# Fitting a minibinder to a fibronectin type III domain-containing protein

How can a helical binder cover greasy side chains while satisfying the polar groups beside them? This site on a Brevibacillus fibronectin type III domain-containing protein mixes both kinds of surface across its strands and loops. All structures and binding outcomes here come from computation, not experiment.

Target: MKNKFIVLASAITLAFSGQIASAEEATSSPSRVDTVDPSISIASQVPITYFMYWNAYDGASYYEVSLKDVSENTKPVKLEQIKERKFTLPVLKSNHDYSFWVAAYNSSGKKIAQGTKDFKMGKVYADKAEAVGYQVTLNKN

Starting binder, 84 residues: GFRRELEEFIRLARKAAKEVKDPENRKALREYARLVEEALRAGPSEKVLRPYAENLSAMVRWYMAGSKSPIKKEALRRFRRLMQ

Computed backbone of the complex, before any changes:
Amino acid sequence: MKNKFIVLASAITLAFSGQIASAEEATSSPSRVDTVDPSISIASQVPITYFMYWNAYDGASYYEVSLKDVSENTKPVKLEQIKERKFTLPVLKSNHDYSFWVAAYNSSGKKIAQGTKDFKMGKVYADKAEAVGYQVTLNKN
Amino acid sequence: GFRRELEEFIRLARKAAKEVKDPENRKALREYARLVEEALRAGPSEKVLRPYAENLSAMVRWYMAGSKSPIKKEALRRFRRLMQ
């Protein structure tokens, strides 16, 4: 089975034009990481970094995550043996609906908690660096 | 420094892209790696380059999900070093 992600390259204006560039303070939802840098102008778009993050769960040894493009009704892509409580998304398609799933497993390989987050992807490029997080709550399995 | 490590990560990501089975994903990964290289050559600050590196690494992880490729593993190891 092929793992497919919709590549955002279609209809996207050239994101970078070889300018002297700097990152400005990122603006986003409450989960955003602030970025401070000297201002210089860039002529083109910078990709927004989207990531999922979730709560700690007692007994969790590792996680599995999956992402589905609901708009295209593709088979979800699953990643295993994630040790972190956050995970960066690939560059997605603006205005598509996605469904993200995460599960926590104990050291014996038993699923002990899980959660989902459905979202519509907004813009994927910005005129300055941004990092935007979506929170998922893990609940008892 | 950061720029030299990013160059190495880009090189490994391009090499890893050759092992991506899905043709659309392979093309997307190659094109994005080229975009990151162009961004690097433009000379912006590390802060501007970090989201490019993050996105490139995410494409490697997602497009090569389940792969045990040594090239994938080395690319992701270099990415972790880069972001330290």

Initially, the binder's third helix makes most of the contacts. Its W62 sits among hydrophobic target residues, including L67, V77, L79 and F87, while its E54 hydrogen-bonds to target T88. Each candidate edits the best design so far, and its edits are discarded unless described as kept. Residues belong to the binder unless labelled as the target's.

## A28L/Y32W/A39V

In helix 2, Y32 rests against target P47 and V91, while neither alanine makes steady contact. What happens when all three grow?

Prediction: Computed binding goes down sharply, and no reliable pose emerges. The added bulk may disturb the interface or the binder's own packing.

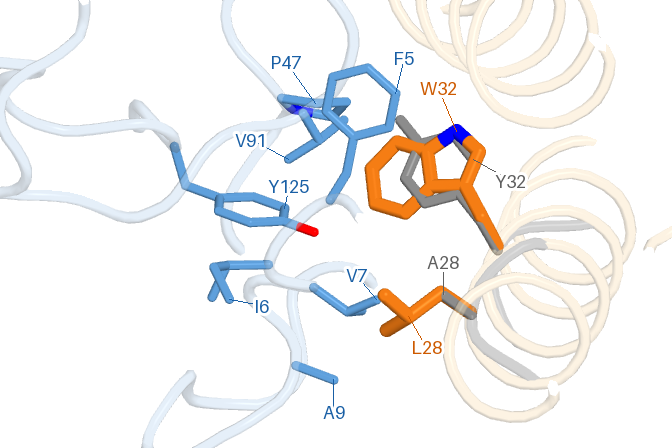
Y32W and A28L are overlaid on the earlier pose near target P47, V91 and Y125, with old side chains gray, new ones orange and target residues blue. Throughout, dashed lines are the polar contacts of just the one model drawn; a bond that most other predictions lack is treated as absent in the text.

## L35R/P44Q/K47E

L35 in helix 2 grazes target Y125. Loop residue P44 and helix 3's K47 have no lasting target partner. How do arginine, glutamine and glutamate compare?

Prediction: Predicted affinity is much higher, and the edits are kept. R35 lies against target Y125 and hydrogen-bonds to it, Q44 meets target A43, and N55 gains a hydrogen bond to the backbone of target I48. Arginine's long stem and polar tip plausibly suit tyrosine, though no edit is tested alone.

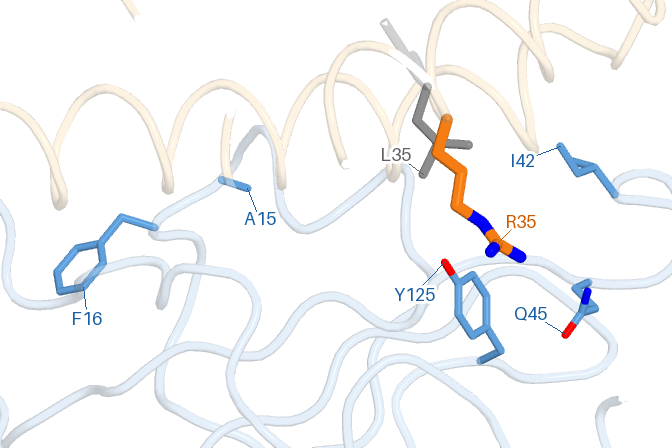
L35R is shown with target I42, Q45 and Y125.

## K15E/P51H/S57A

P51 in helix 3 contacts target P47; K15 in helix 1 and S57 in helix 3 make no steady contact. How does this combination rank?

Prediction: It ranks lower. H51 hydrogen-bonds to target T49 and reaches target A129 and E130, but N55 loses its hydrogen bonds to target I48 and T49. That loss may outweigh the gains.

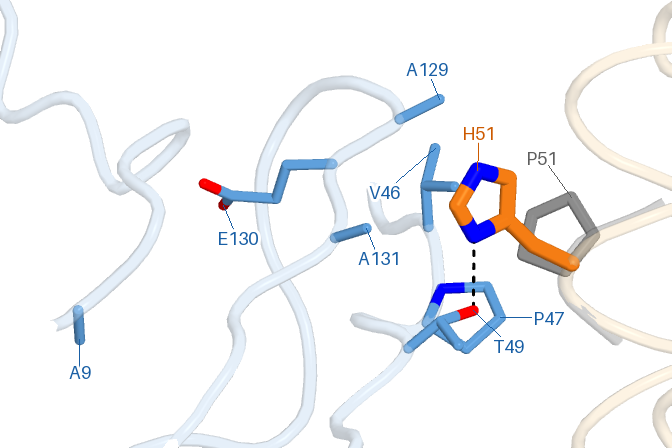
P51H is shown with target P47, T49, A129 and E130.

## V48T/Y52W/A58F

Along helix 3, V48 brushes target Q45, V46 and P47, Y52 contacts target P47 and Y125, and A58 meets target T88. What follows from a new hydroxyl and added aromatic bulk?

Prediction: The candidate is predicted to bind far more weakly, with no dependable pose. Crowding is a possible cause, particularly where phenylalanine replaces alanine.

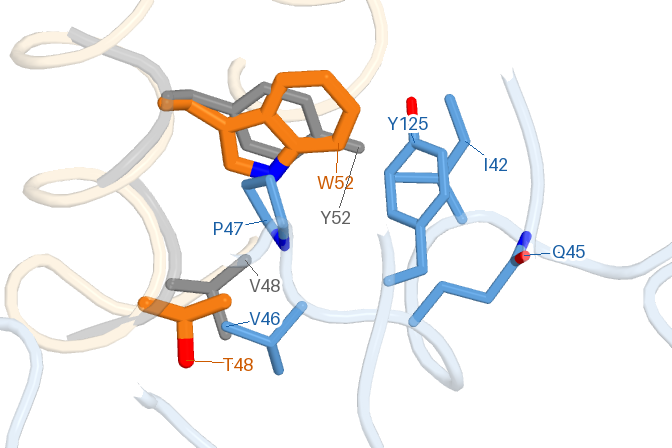
Y52W and V48T are overlaid on the earlier pose near target V46, P47 and Y125.

## Q44M/E54R/R61Q

Loop residue Q44 touches target A43. In helix 3, E54 contacts target I12 and hydrogen-bonds to target T88, while R61 lies against target F87. What does redistributing charge do?

Prediction: Computed binding goes down. The binder sits differently, with M44 on target F16 and only glancing contacts from R54 and Q61. Losing glutamate's hydrogen bond to threonine may contribute.

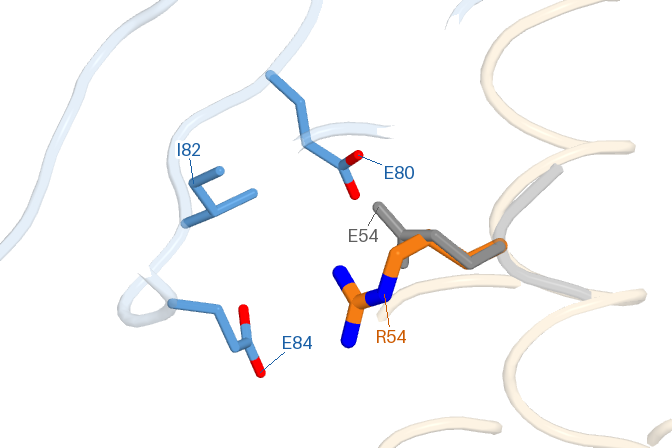
E54R is shown near target E80, I82 and E84, with the old binder overlaid on the new pose.

## P51H/W62M/I71V

P51 contacts target P47, W62 occupies the hydrophobic patch, and I71 in helix 4 has no steady target contact. How does histidine fare alongside two smaller hydrophobic residues?

Prediction: This candidate is predicted to bind much more tightly, and its edits are kept. H51 hydrogen-bonds to target T49 and the backbone of target E130, while R35 gains a bond to the backbone of target Q45. M62 still covers target L67, V77, L79, F87 and P90.

P51H also appears in a lower-ranking candidate, so context matters. Flexible methionine may let the helix settle where its polar groups pair well.

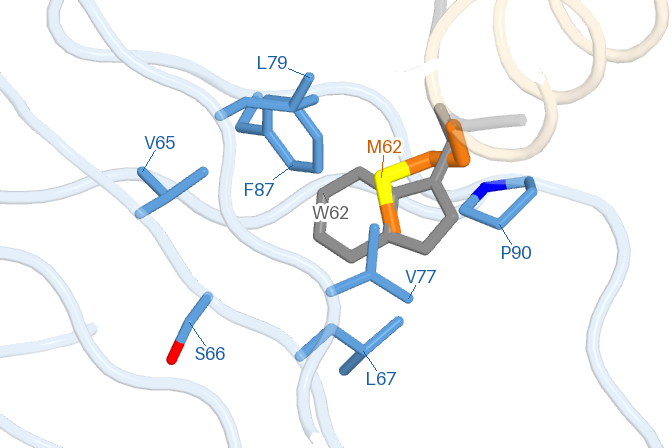
W62M is shown with target L67, V77, L79, F87 and P90.

## K27V/Q44A/E47W

K27 in helix 2 lacks steady contact, Q44 now skims target A43 and V46, and E47 rests on target A129. What if all three become nonpolar?

Prediction: Predicted affinity is much lower. W47 meets the same alanine, but N55 loses its bonds to target I48 and T49 as the binder shifts. The added hydrophobic surface apparently offers little in return.

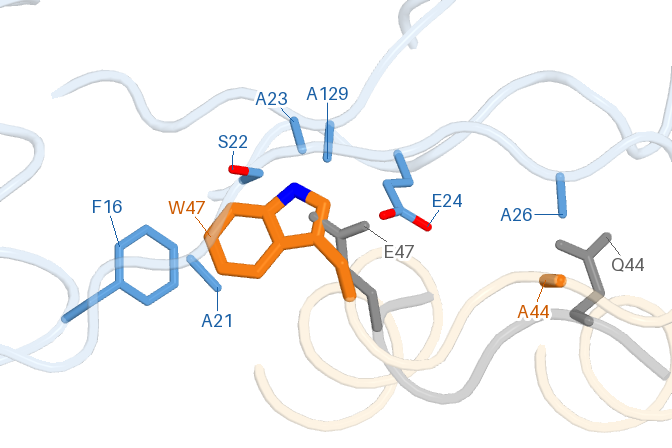
E47W and Q44A are shown with target F16, A21 and A129.

## F9L/A28S/M83Q

These positions lie in helices 1, 2 and 4, and none touches the target steadily. Does binding change?

Prediction: Computed binding goes up, and the edits are kept. The new residues make no steady contact either, although R61 regains target F87. The contacts do not clearly explain the gain; an indirect effect on helix packing is possible.

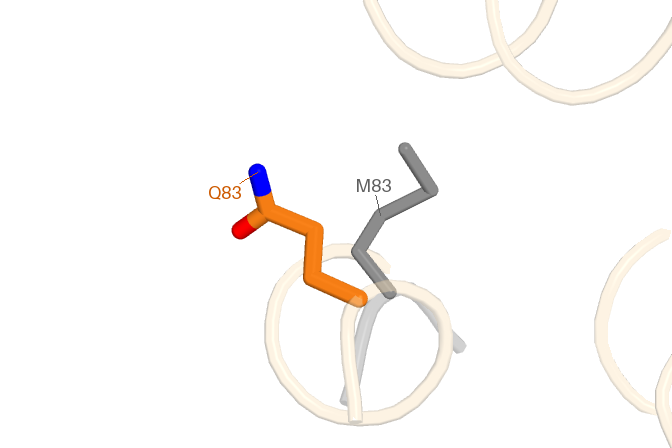
M83Q is shown with the old binder overlaid on the new pose and no target residue close enough to draw.

## E47Y/H51Y/A58I

E47 now lacks a steady partner, H51 hydrogen-bonds to target T49 and E130, and A58 contacts target T88. How does a bulkier helix 3 fare?

Prediction: It ranks far lower and finds no convincing pose. Tyrosine may be unable to reproduce histidine's bonding geometry, and isoleucine, like phenylalanine earlier, may crowd position 58.

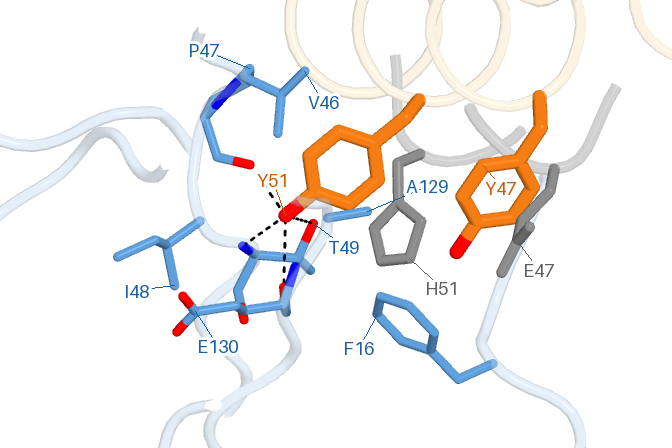
H51Y and E47Y are shown with target P47, T49, A129 and E130.

## K27A/L49F/R50H

K27 grazes target M1, while L49 and R50 in helix 3 make no lasting contact. What comes of editing these peripheral positions?

Prediction: The edits are expected to reduce affinity greatly. None of the new residues engages the target steadily, yet H51 and N55 lose their bonds to the target backbone. Changes beside them may reposition the helix.

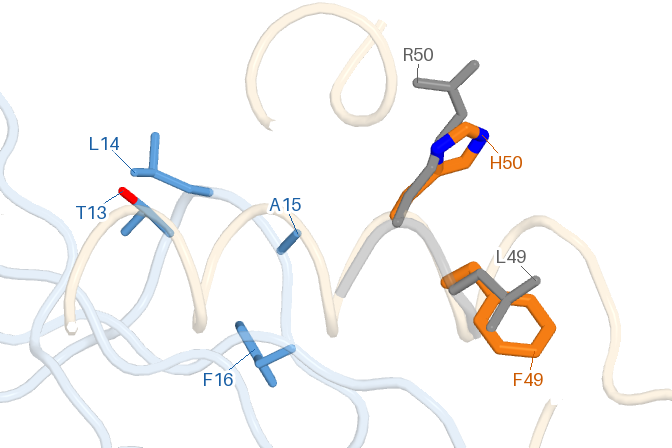
R50H and L49F are shown with target T13, L14, A15 and F16.

## E31M/V48R/M62V

E31 in helix 2 has no steady partner, V48 contacts target V46, and M62 covers the hydrophobic patch. How do these replacements compare?

Prediction: Computed binding drops steeply. M31 reaches target V36 and R48 bonds to the backbone of target D127, but V62 misses target L67 and L79, and R35 loses target Y125. Valine may be too short to span the patch.

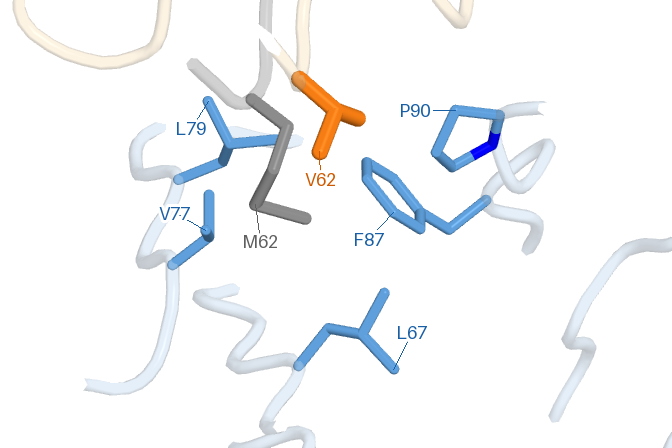
M62V is shown with target L67, V77, L79, F87 and P90.

## R35M/H51N/E54H

R35 hydrogen-bonds to target Q45 and Y125, H51 to target T49 and E130, and E54 to target T88. What happens with different chemistry at each?

Prediction: Predicted affinity is far lower. M35 contacts target P47, N51 brushes target A11, and H54 stays against target T88. None retains those hydrogen bonds, which probably explains the decline.

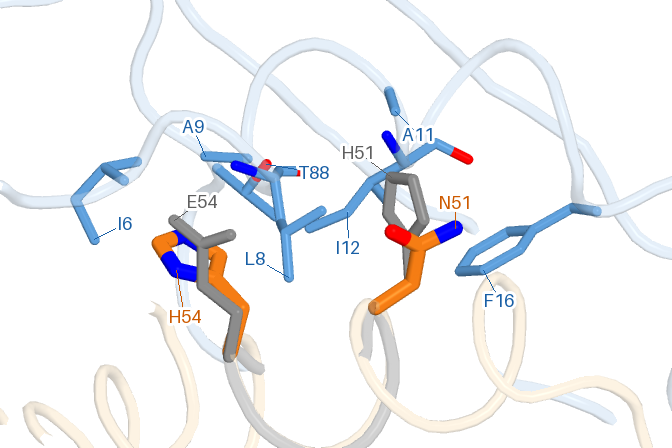
H51N and E54H are shown near target A11, I12 and T88, with the old binder overlaid on the new pose.

## E47A/V48I/H51A

E47 has no steady contact, V48 touches target V46, and H51 supplements its hydrogen bonds by nestling against target P47 and A129 through A131. What do two alanines and an isoleucine bring?

Prediction: The candidate ranks much lower. I48 preserves the contact with target V46, but A51 only skims target P47 and T49. Removing histidine's ring is the likeliest cost.

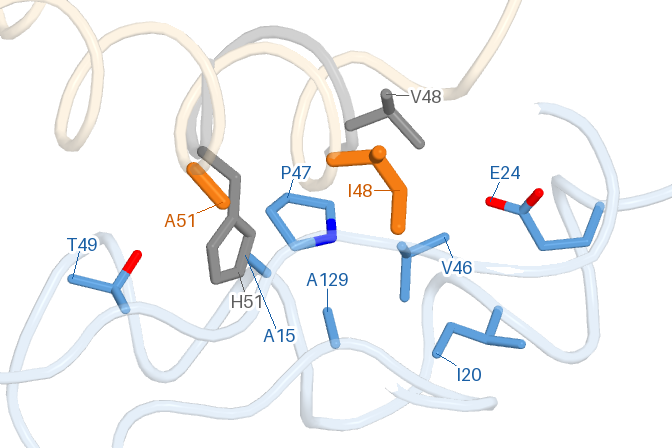
H51A and V48I are shown with target V46, P47, T49 and A129.

## K27H/E47P/V48A

K27 lightly touches target M1, E47 lacks a regular partner, and V48 rests on target V46. Which way does binding move?

Prediction: Computed binding goes down substantially. A48 loses its contact, and R35 loses its bond to target Y125. Alanine's shorter reach and proline's constraint on the helix backbone could both contribute.

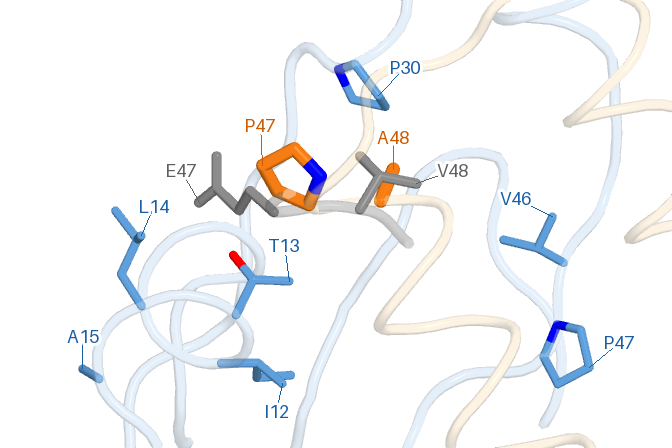
V48A and E47P are shown with target L14, V46 and P47.

## R50M/N55M/Y63W

In helix 3, R50 makes no steady contact, N55 hydrogen-bonds to target I48 and T49, and Y63 brushes target P90 and V91. How does a more hydrophobic helix perform?

Prediction: It is predicted to bind much more weakly. M55 contacts target P47, T49, P90 and V91, and W63 meets target P90. This packing apparently cannot replace asparagine's hydrogen bonds or H51's bond to target E130, which also disappears.

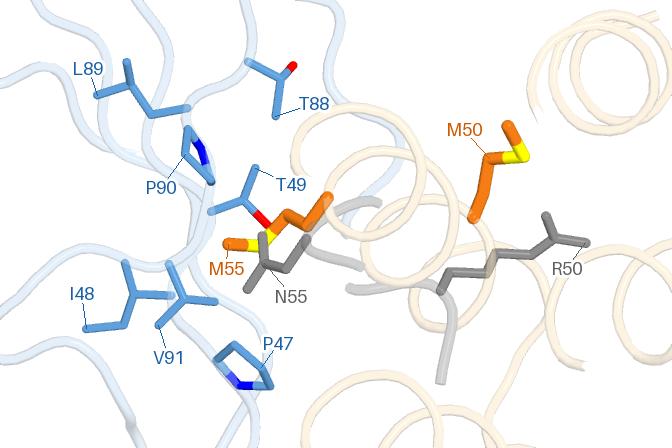
N55M and R50M are shown with target I48, T49, P90 and V91.

## E46D/R50V/A65F

E46 and R50 in helix 3 lack steady contacts, while A65 in the following loop touches target L79. What happens when the first two shrink and the third grows?

Prediction: Predicted affinity is far lower. F65 spreads over target K78, L79 and E80, and R61 forms a salt bridge with target E80. However, R35 and H51 lose their bonds to the target backbone, suggesting that gains at one end unseat the other.

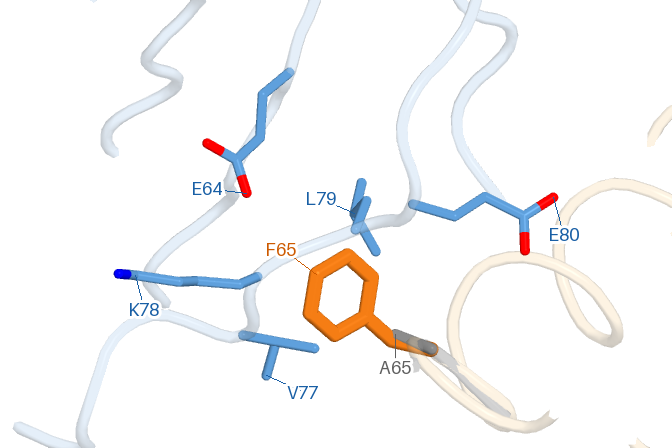
A65F is shown with target K78, L79 and E80.

## The resulting design

The best design overall combines L35R/P44Q/K47E, P51H/W62M/I71V and F9L/A28S/M83Q. Its interface is confidently modelled, and its predicted affinity is far above that of the start.

Final binder: GFRRELEELIRLARKAAKEVKDPENRKSLREYARRVEEALRAGQSEEVLRHYAENLSAMVRMYMAGSKSPVKKEALRRFRRLQQ

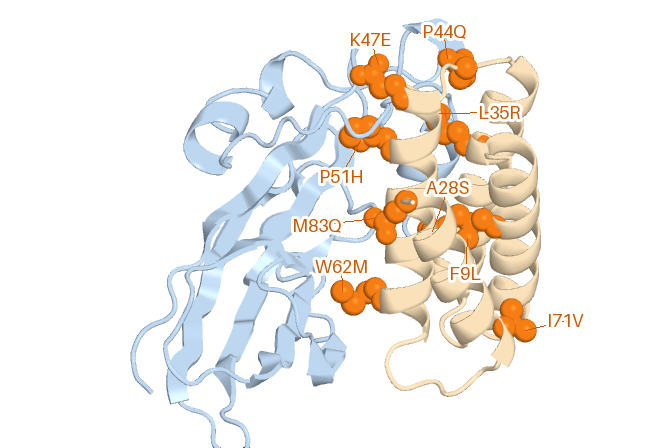
The whole final complex is shown with the target pale blue, the binder pale orange and side chains that differ from the start as orange spheres.

## What this target wants from a binder

The predictions favor well-placed hydrogen bonds beside a covered hydrophobic patch, although grouped edits leave individual contributions uncertain. On the polar side, they favor arginine at binder position 35 for target Q45 and Y125, histidine at 51 for target T49 and E130, glutamate at 54 for target T88, and asparagine at 55 for target I48 and T49.

For packing, they favor flexible methionine at 62, valine at 48, tyrosines at 32 and 52, and small alanines at 58 and 65. They argue against adding bulk at those alanines, shortening 62 to valine, or trading bonds to the target backbone for extra hydrophobic contact. Even positions with little target contact need care, since editing them can shift the whole modelled interface.